How can a small protein grip a surface made of short strands and long loops, where oily side chains lie among charged groups and exposed backbone? Covering nonpolar surface can favor binding, but any polar group buried along the way needs a partner to replace the water it loses. The target here is the molecular chaperone DnaJ from Adineta steineri, possibly a single domain of it, and the binder is a 63-residue miniprotein. Nothing below is measured: all structures and outcomes are computed.

Target sequence: MPTYICPRCNGSGKSNDTTAGCRPCKGTGNISGDLILCFRCEGNGKSKETTADCKSCSGTGAIPSSASMCSSCGGKGKSSGTTADCNTCNGKGYK

Starting binder: PRFTEKDMERILGRSSSDIEVLEMFETDSGKLVMVIVRIDGEVYKINSFLNKNGVWVAPIIHQ

Structure prediction before any mutation:
Amino acid sequence: MPTYICPRCNGSGKSNDTTAGCRPCKGTGNISGDLILCFRCEGNGKSKETTADCKSCSGTGAIPSSASMCSSCGGKGKSSGTTADCNTCNGKGYK
Amino acid sequence: PRFTEKDMERILGRSSSDIEVLEMFETDSGKLVMVIVRIDGEVYKINSFLNKNGVWVAPIIHQ
């Protein structure tokens, strides 16, 4: 399976936000072509609202590259202007 | 920077005149897009992310 340069870290394998390595590429700087950055956390792996792992990607920062972004919430996983989970994607940000 | 036709041409290796954009969705941050295109009668999905250098990159393209 081909790989591509991880767009989160741009090949560095490092996270700007933490002492931990870049999550989508597992610190290598390269991500499998089967994976893309999670729409909800945008590759961070952590919830924007909490320090807990992102529920959409289970903390990995990556989801299948075949995933379709939820147009109802724009990948946020939340109903517009609320903290409620988007009913269309059940909070995942993708389908 | 926004996702443009030149980014799509580079990612797909095809002229924009050969690419029919069916739908385009963008996250609120503007850092991820999903584009649905038709090329030679076949439908493809492009999921692309704006990297730190301001370049739109994409994984393996799926039908």
């Amino acid at each position: 399976m081909p790989t591509y340069i991880c767009p989160r870290c741009n090949g560095s394998g490092k996270s700007n936000d933490t002492t931990a390595g870049c999550r989508p590429c597992k610190g290598t700087g390269n991500i499998s072509g089967d994976l893309i950055l999670c729409f909800r956390c945008e590759g961070n792996g952590k919830s924007k609202e909490t320090t807990a792992d992102c529920k959409s990607c289970s903390g990995t920062g990556a989801i299948p590259s075949s995933a379709s972004m939820c147009s109802s919430c724009g990948g946020k996983g939340k109903s517009s202007g609320t903290t409620a989970d988007c009913n269309t994607c059940n909070g995942k940000g993708y389908k | 920077p926004r996702f443009t036709e030149k980014d799509m041409e580079r990612i797909l290796g095809r002229s924009s005149s050969d690419i029919e954009v069916l739908e385009m969705f963008e996250t609120d941050s503007g850092k991820l897009v999903m584009v649905i295109v038709r090329i030679d009668g076949e439908v493809y999905k492009i999921n692309s992310f704006l990297n730190k250098n301001g370049v739109w990159v994409a994984p393996i393209i799926h039908q």

Each mutant carries replacements in the binder and is compared with the template, the best design so far.

Taken together, are Phe25 to Ser, Asn53 to Tyr and Val57 to Met positive, negative or null for predicted affinity?

Result: Null, most likely, so the template stays. On the first strand, Ser25 touches target Met69 where Phe touched target Ser71. Met57 keeps target Pro7 and reaches Asn10, which loop residue 53 only grazes as either Asn or Tyr. These modest exchanges bring no apparent net gain.

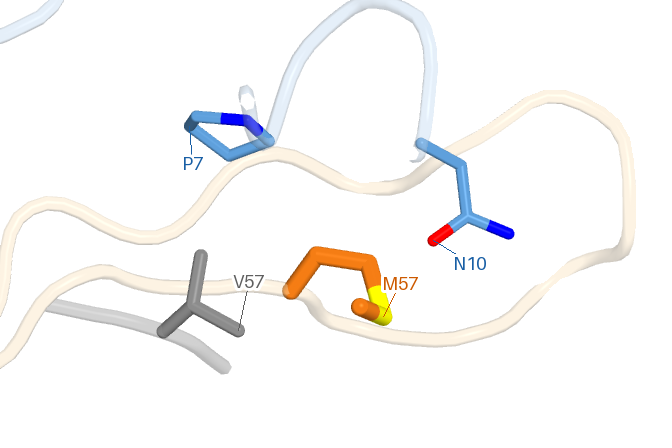
Val57 to Met beside target Pro7 and Asn10, with the old side chain gray, the new one orange and target residues blue. In every panel, a dashed line is a polar contact in that particular model; only those that persist from model to model count as bonds in the text.

A binder must at least match the template. Is the mutant with Met34 to Tyr, Lys45 to Val and His62 to Asn predicted to clear that bar?

Result: No, it falls short, and has no reliable modelled placement. In the template, Met34 lies against target Ser68 and Met69, Lys45 hydrogen-bonds to target Ser68 and the Ser66 backbone, and His62 has no steady partner. Valine's side chain cannot make those bonds, and a rigid ring may fit poorly at 34.

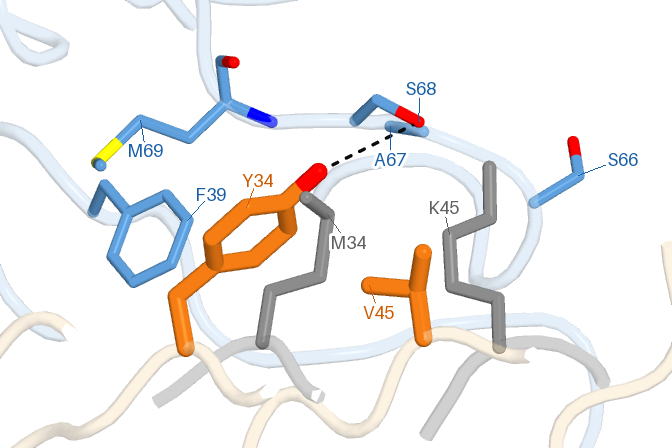
Met34 to Tyr and Lys45 to Val, with target Phe39 and Ser66 through Met69.

What is the predicted verdict on Thr27 to Ser, Asp28 to Glu and Asn47 to Phe?

Result: Highly beneficial, and this mutant becomes the template. The binder shifts on the target. Strand residue 47 gives up hydrogen bonds to the backbone of target Ser65 and Ala67, and its new ring meets target Tyr4, Ile36 and Phe39. In the binder's loop, Ser27 leaves target Met69 for Phe39 and Glu42, hydrogen-bonding to the latter, while Glu28 forms a salt bridge with target Lys78 in place of Lys76. Nonpolar burial and better polar pairing may both contribute.

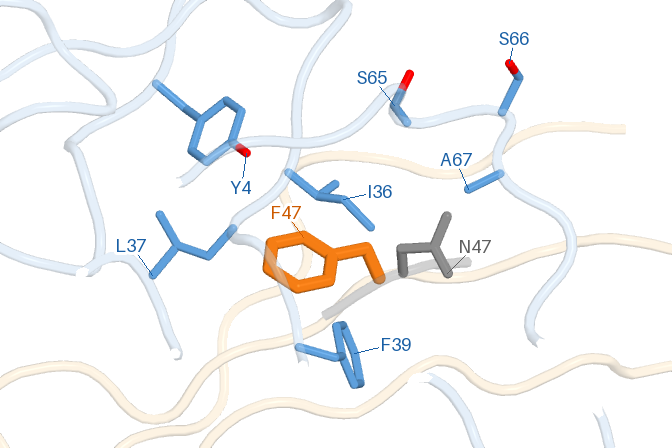
Asn47 to Phe, with target Tyr4, Ile36, Leu37, Phe39 and Ser65 through Ala67.

Is the mutant with Met24 to Arg, Phe47 to Gln and Lys52 to Asp expected to be better, worse or tied?

Result: Worse. Gln47 keeps target Ile36 and hydrogen-bonds to the target's Leu37 backbone, but loses target Tyr4 and Phe39. Asp52 trades contact with target Asn10 for a hydrogen bond to Asn16, and residue 24 still has no steady partner. The new bonds apparently do not repay the lost aromatic contacts.

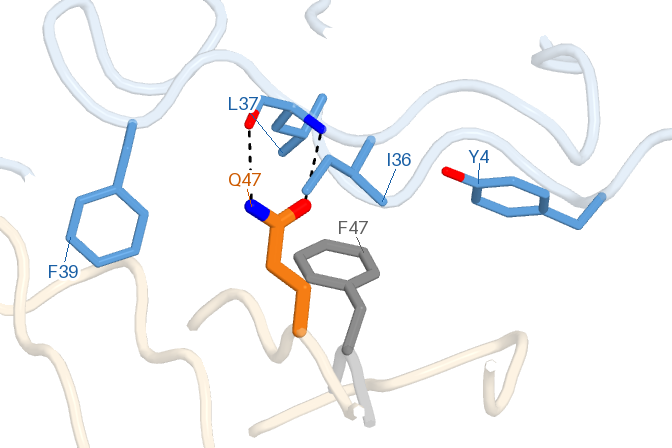
Phe47 to Gln among target Tyr4, Ile36, Leu37 and Phe39.

How do Glu26 to His, Ser27 to Phe and Glu28 to Asn rate for predicted affinity?

Result: Strongly negative, most likely, with no dependable pose. Phe27 cannot supply serine's hydroxyl to target Glu42, and neutral Asn28 cannot form the salt bridge to target Lys78. Glu26 bonds to target Lys76 through its own backbone, which His also has, so the other replacements are likelier causes.

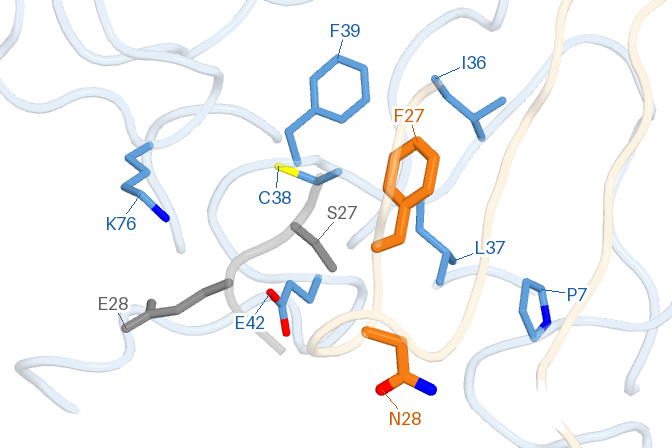
Ser27 to Phe and Glu28 to Asn, with target residues including Phe39, Glu42 and Lys76.

With Phe25 to Tyr, Leu32 to Arg and Phe47 to Arg, is the binder expected to hold its own against the template?

Result: No, it falls far short, and its placement is uncertain. In the template, Phe25 covers target Met69 and Gly74, Leu32 lies against target Leu37, Phe39 and Glu42, and Phe47 occupies the neighboring nonpolar patch. Burying charged arginines on this largely oily surface is probably costly.

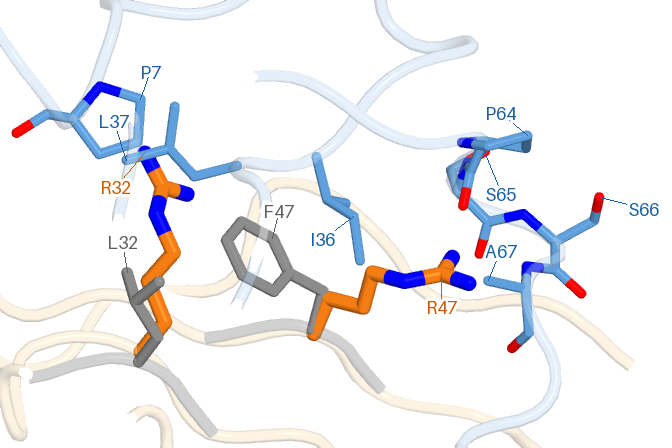
Leu32 to Arg and Phe47 to Arg, laid onto the template's pose, with target residues including Pro7, Ile36 and Leu37.

What verdict do the predictions give on Lys45 to Met, Phe47 to His and Lys52 to Gln?

Result: Very detrimental. Met45 touches target Ile36 and Ser65 but lacks lysine's hydrogen bonds to the target backbone at Ser66 and Ala67. The smaller, more polar ring of His47 retains only target Ile36, and Gln52 leaves target Asn10 to brush Asn16. Both polar anchoring and nonpolar coverage seem to suffer.

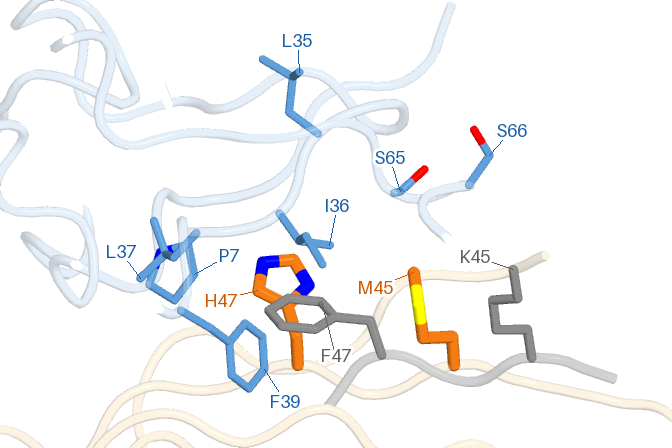
Phe47 to His and Lys45 to Met, with target residues including Ile36, Phe39, Ser65 and Ser66.

Which predicted tag fits Phe49 to Tyr with Ile61 to Phe: better, worse or tie?

Result: Better, and both replacements enter the template. Near the binder's end, Ile61 has no steady partner, whereas Phe61 reaches target Pro2, Tyr4 and Gly33. The backbone of binder His62 also pairs with that of target Thr3. Tyr49 keeps target Pro7 but releases Tyr4. The added surface at 61 is the likelier source of the gain, though neither replacement is tested alone.

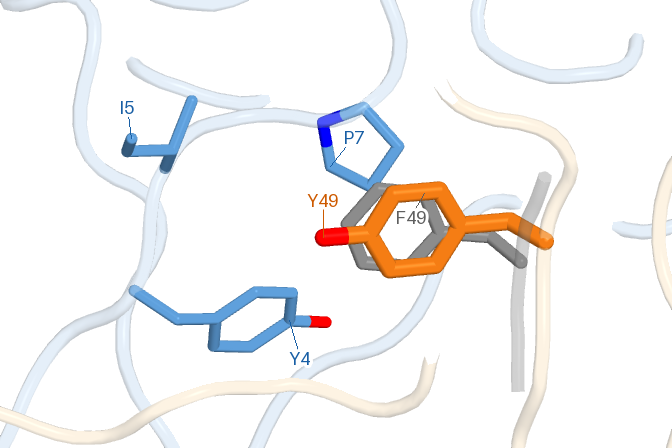
Phe49 to Tyr beside target Tyr4, Ile5 and Pro7.

Positive, negative or null: what should Ser27 to Asp and Tyr49 to Met do to predicted affinity?

Result: Strongly negative, most likely, and no trustworthy arrangement emerges. Asp27 would put a negative charge where serine hydrogen-bonds to target Glu42, inviting repulsion. Met49 also removes the flat ring that rests on target Pro7.

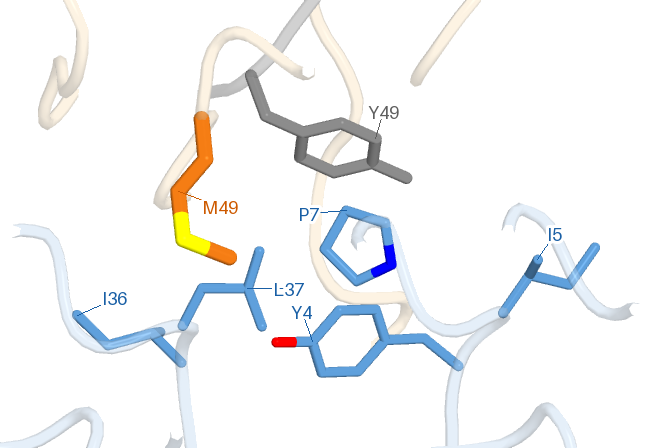
Tyr49 to Met, with target Tyr4, Ile5, Pro7, Ile36 and Leu37.

Should a binder carrying Phe25 to Lys and Leu32 to Glu be at least as good as the template?

Result: No, it is predicted to fall far below, and cannot be placed with confidence. Both replacements put charge on hydrophobic contacts, at target Met69 for residue 25 and at target Leu37 and Phe39 for residue 32. Glu32 may also repel target Glu42.

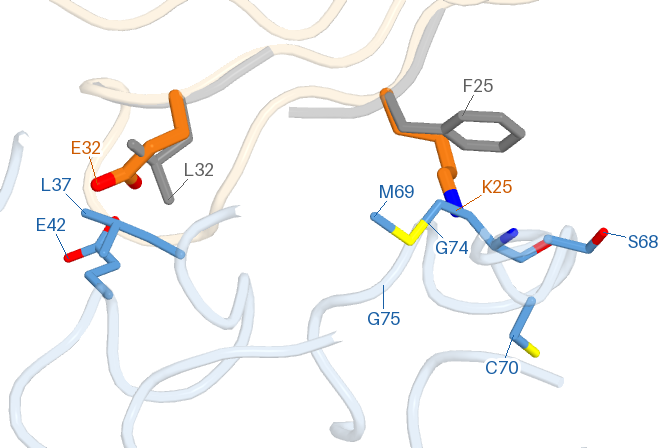
Phe25 to Lys and Leu32 to Glu, laid onto the template's pose, with target residues including Leu37, Glu42, Met69 and Gly74.

What is the computed verdict on Ser27 to Tyr with Leu32 to Tyr?

Result: Markedly detrimental. Tyr27 hydrogen-bonds to the target's Leu37 backbone in place of Glu42, and Tyr32 gains target Pro7 but loses Phe39. Binder Phe47 also loses target Phe39, and the backbone-mediated bonds to target Lys76 and Thr3 disappear. Binder Glu28 finds target Lys48 but nears the like-charged Glu42. The bulky rings seem to push the interface out of register.

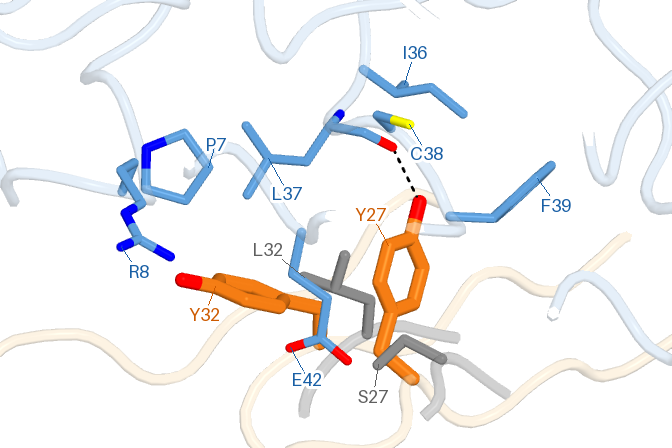
Ser27 to Tyr and Leu32 to Tyr, with target residues including Pro7, Leu37, Phe39 and Glu42.

Do Phe25 to Tyr, Leu32 to Ile and Phe47 to Leu make the modelled binder better, worse or about equal?

Result: Much worse, although the chemistry changes little. Tyr25 keeps its contacts and adds target Phe39, but Ile32 loses target Leu37, and Leu47 loses target Phe39 while keeping Ile36. Shape appears to matter as well as hydrophobicity.

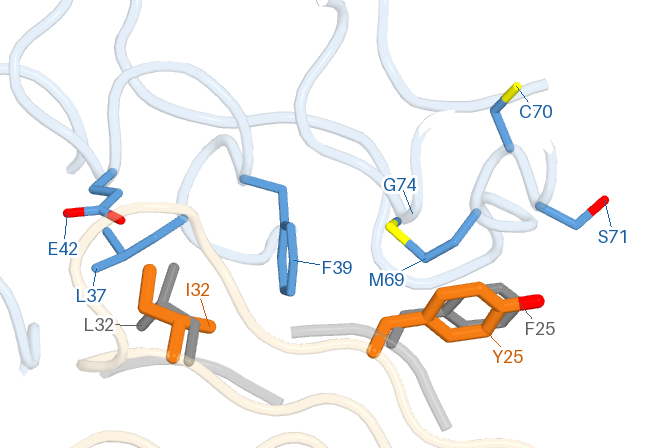
Phe25 to Tyr and Leu32 to Ile, with target residues including Leu37, Phe39, Met69 and Gly74.

How should Ser29 to His, Met34 to Leu and Val43 to Thr be rated for predicted affinity?

Result: Positive, most likely, and the mutant is the new template. Leu34, on the second strand, touches target Met69 as well as Phe39. His29 keeps its backbone bond to target Glu42 and lies against that residue, giving up serine's side-chain bond. Residue 43 has no steady contact either way. Binder Glu28 now pairs its backbone with that of target Phe39 and nestles against target Arg40 and Lys78, suggesting a better-seated loop.

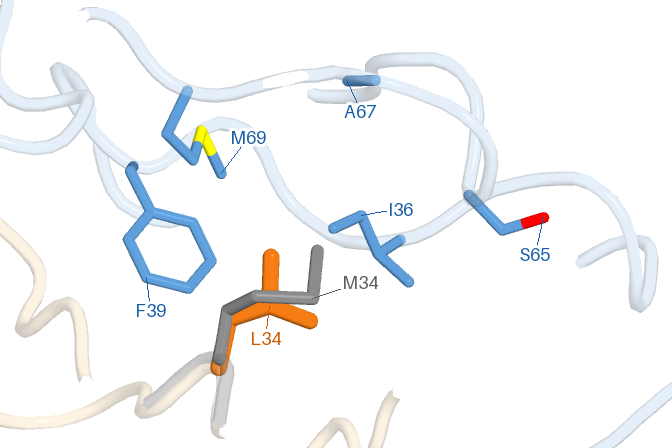
Met34 to Leu, with target Ile36, Phe39, Ser65, Ala67 and Met69.

Is the mutant with His29 to Ser, Phe47 to Gln and Phe61 to Leu predicted to meet the template's standard?

Result: No, it misses by a wide margin. Ser29 regains its side-chain bond to target Glu42, but binder Glu28 loses its backbone pairing with target Phe39. Gln47 again exchanges target Tyr4 and Phe39 for Leu37, and Leu61 holds only target Tyr4. The loop and both aromatic sites appear to loosen.

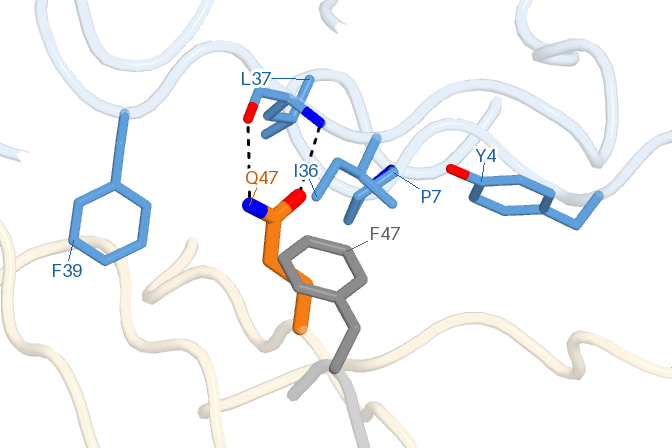
Phe47 to Gln, with target Tyr4, Pro7, Ile36, Leu37 and Phe39.

What verdict is expected for His29 to Met, Gly30 to Lys and Pro59 to Phe?

Result: Strongly detrimental. Met29 preserves histidine's contacts, but Lys30 loses glycine's backbone bond to target Glu42 and hardly meets it, despite the opposite charge. Glycine may allow a turn that lysine resists. Phe59 adds target Pro2 to its Tyr4 contact, but binder Phe61 loses that same proline, and binder Glu28 no longer lies against target Arg40 and Lys78.

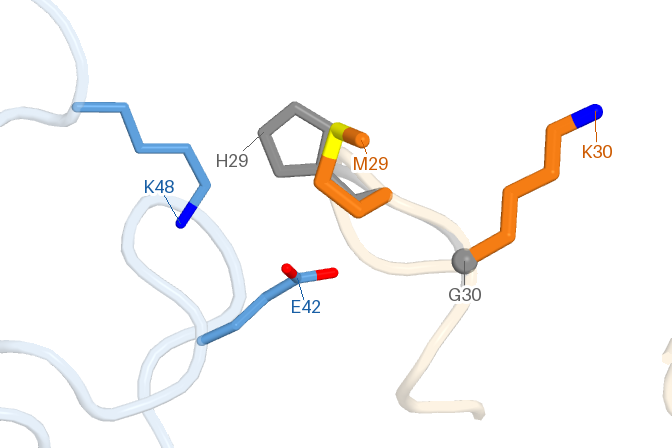
His29 to Met and Gly30 to Lys, with target Glu42 and Lys48.

Better, worse or tie: what is predicted for Phe25 to Tyr, Lys45 to Phe and Phe47 to Ala?

Result: Far worse. Tyr25 again adds target Phe39, but Phe45 finds no lasting partner where lysine bonds to the target backbone from Ser65 to Ala67. Ala47 reaches only target Ile36. A ring at 45 apparently cannot stand in for one at 47.

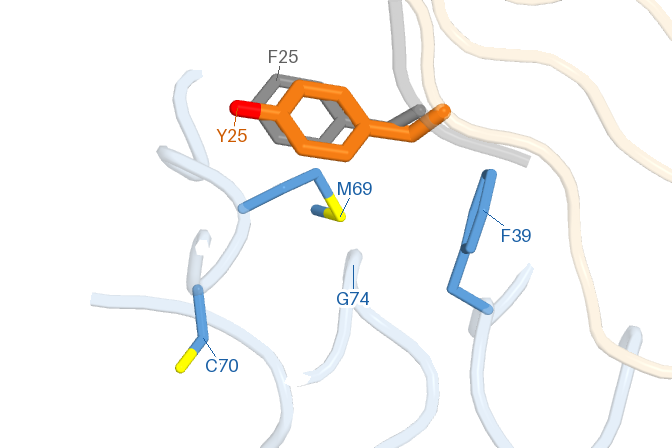
Phe25 to Tyr, with target Phe39, Met69, Cys70 and Gly74.

Is Phe25 to Met with Glu28 to Ala positive, negative or null for computed affinity?

Result: Strongly negative, most likely. Met25 still meets target Met69 and Gly74. Ala28 keeps the backbone pairing with target Phe39 and the contact with Arg40, but loses target Lys78 entirely. The missing salt bridge is the visible suspect, though methionine may also cover less surface than a ring.

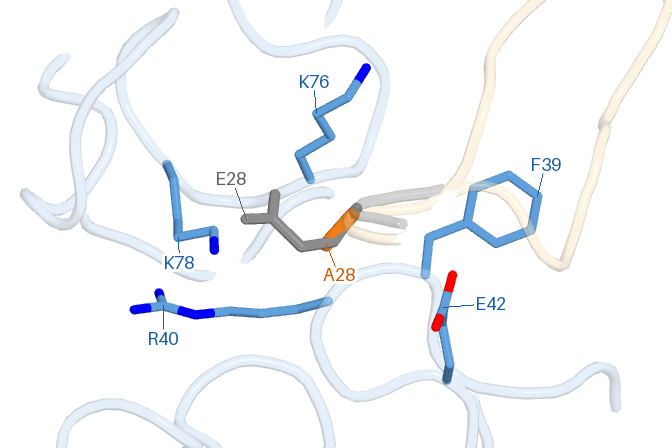
Glu28 to Ala, with target Phe39, Arg40, Glu42, Lys76 and Lys78.

Is a binder with Phe61 to His and His62 to Met expected to equal or surpass the template?

Result: No, it falls well short. His61 has no stable contact where Phe covers target Pro2, Tyr4 and Gly33. Met62 touches target Ser65, and its backbone pairing with target Thr3 is gone. Binder Ile60 picks up target Tyr4, but the tail seems to need a nonpolar ring to stay seated.

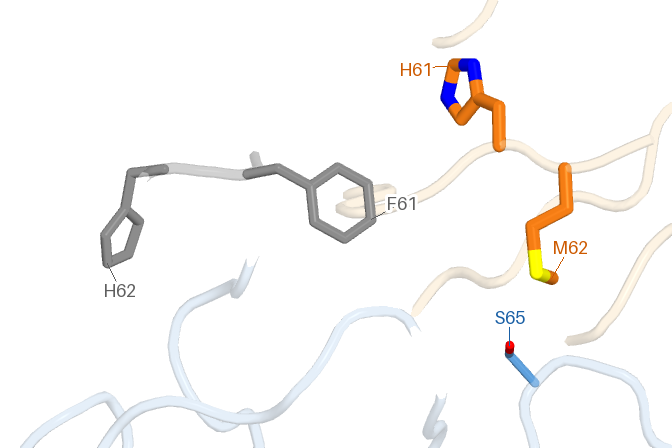
His62 to Met and Phe61 to His, with the template laid onto the mutant's pose and target Ser65 drawn.

The best design overall is the template completed by Ser29 to His, Met34 to Leu and Val43 to Thr. It is predicted to bind far better than the starting binder, with a confidently modelled interface.

Final binder: PRFTEKDMERILGRSSSDIEVLEMFESEHGKLVLVIVRIDGETYKIFSYLNKNGVWVAPIFHQ

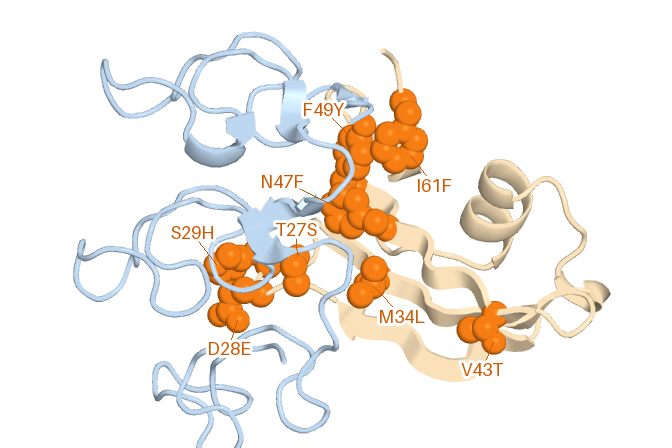
The whole final complex, with the target pale blue, the binder pale orange and side chains that differ from the start as orange spheres.

What does this target want from a binder? Every mutant combines replacements, so single-position preferences are inferences. The predictions favor phenylalanine at binder position 47, against target Tyr4, Ile36 and Phe39, and at 61, against target Pro2, Tyr4 and Gly33. They favor leucines at 32 and 34 around target Phe39, and rings at 25 and 49 over target Met69 and Pro7, although the starting design tolerates a mutant with Ser25.

Around this core, the predictions favor a small hydroxyl at 27 for target Glu42, glutamate at 28 for target Lys78, and lysine at 45 for the target backbone from Ser65 to Ala67. His29 and Gly30 belong to a loop whose backbone holds target Glu42. The features to avoid are charge at 25, 32 or 47, bulk or negative charge at 27, smaller or more polar substitutes for Phe47 and Phe61, and nonpolar substitutes for Glu28 and Lys45.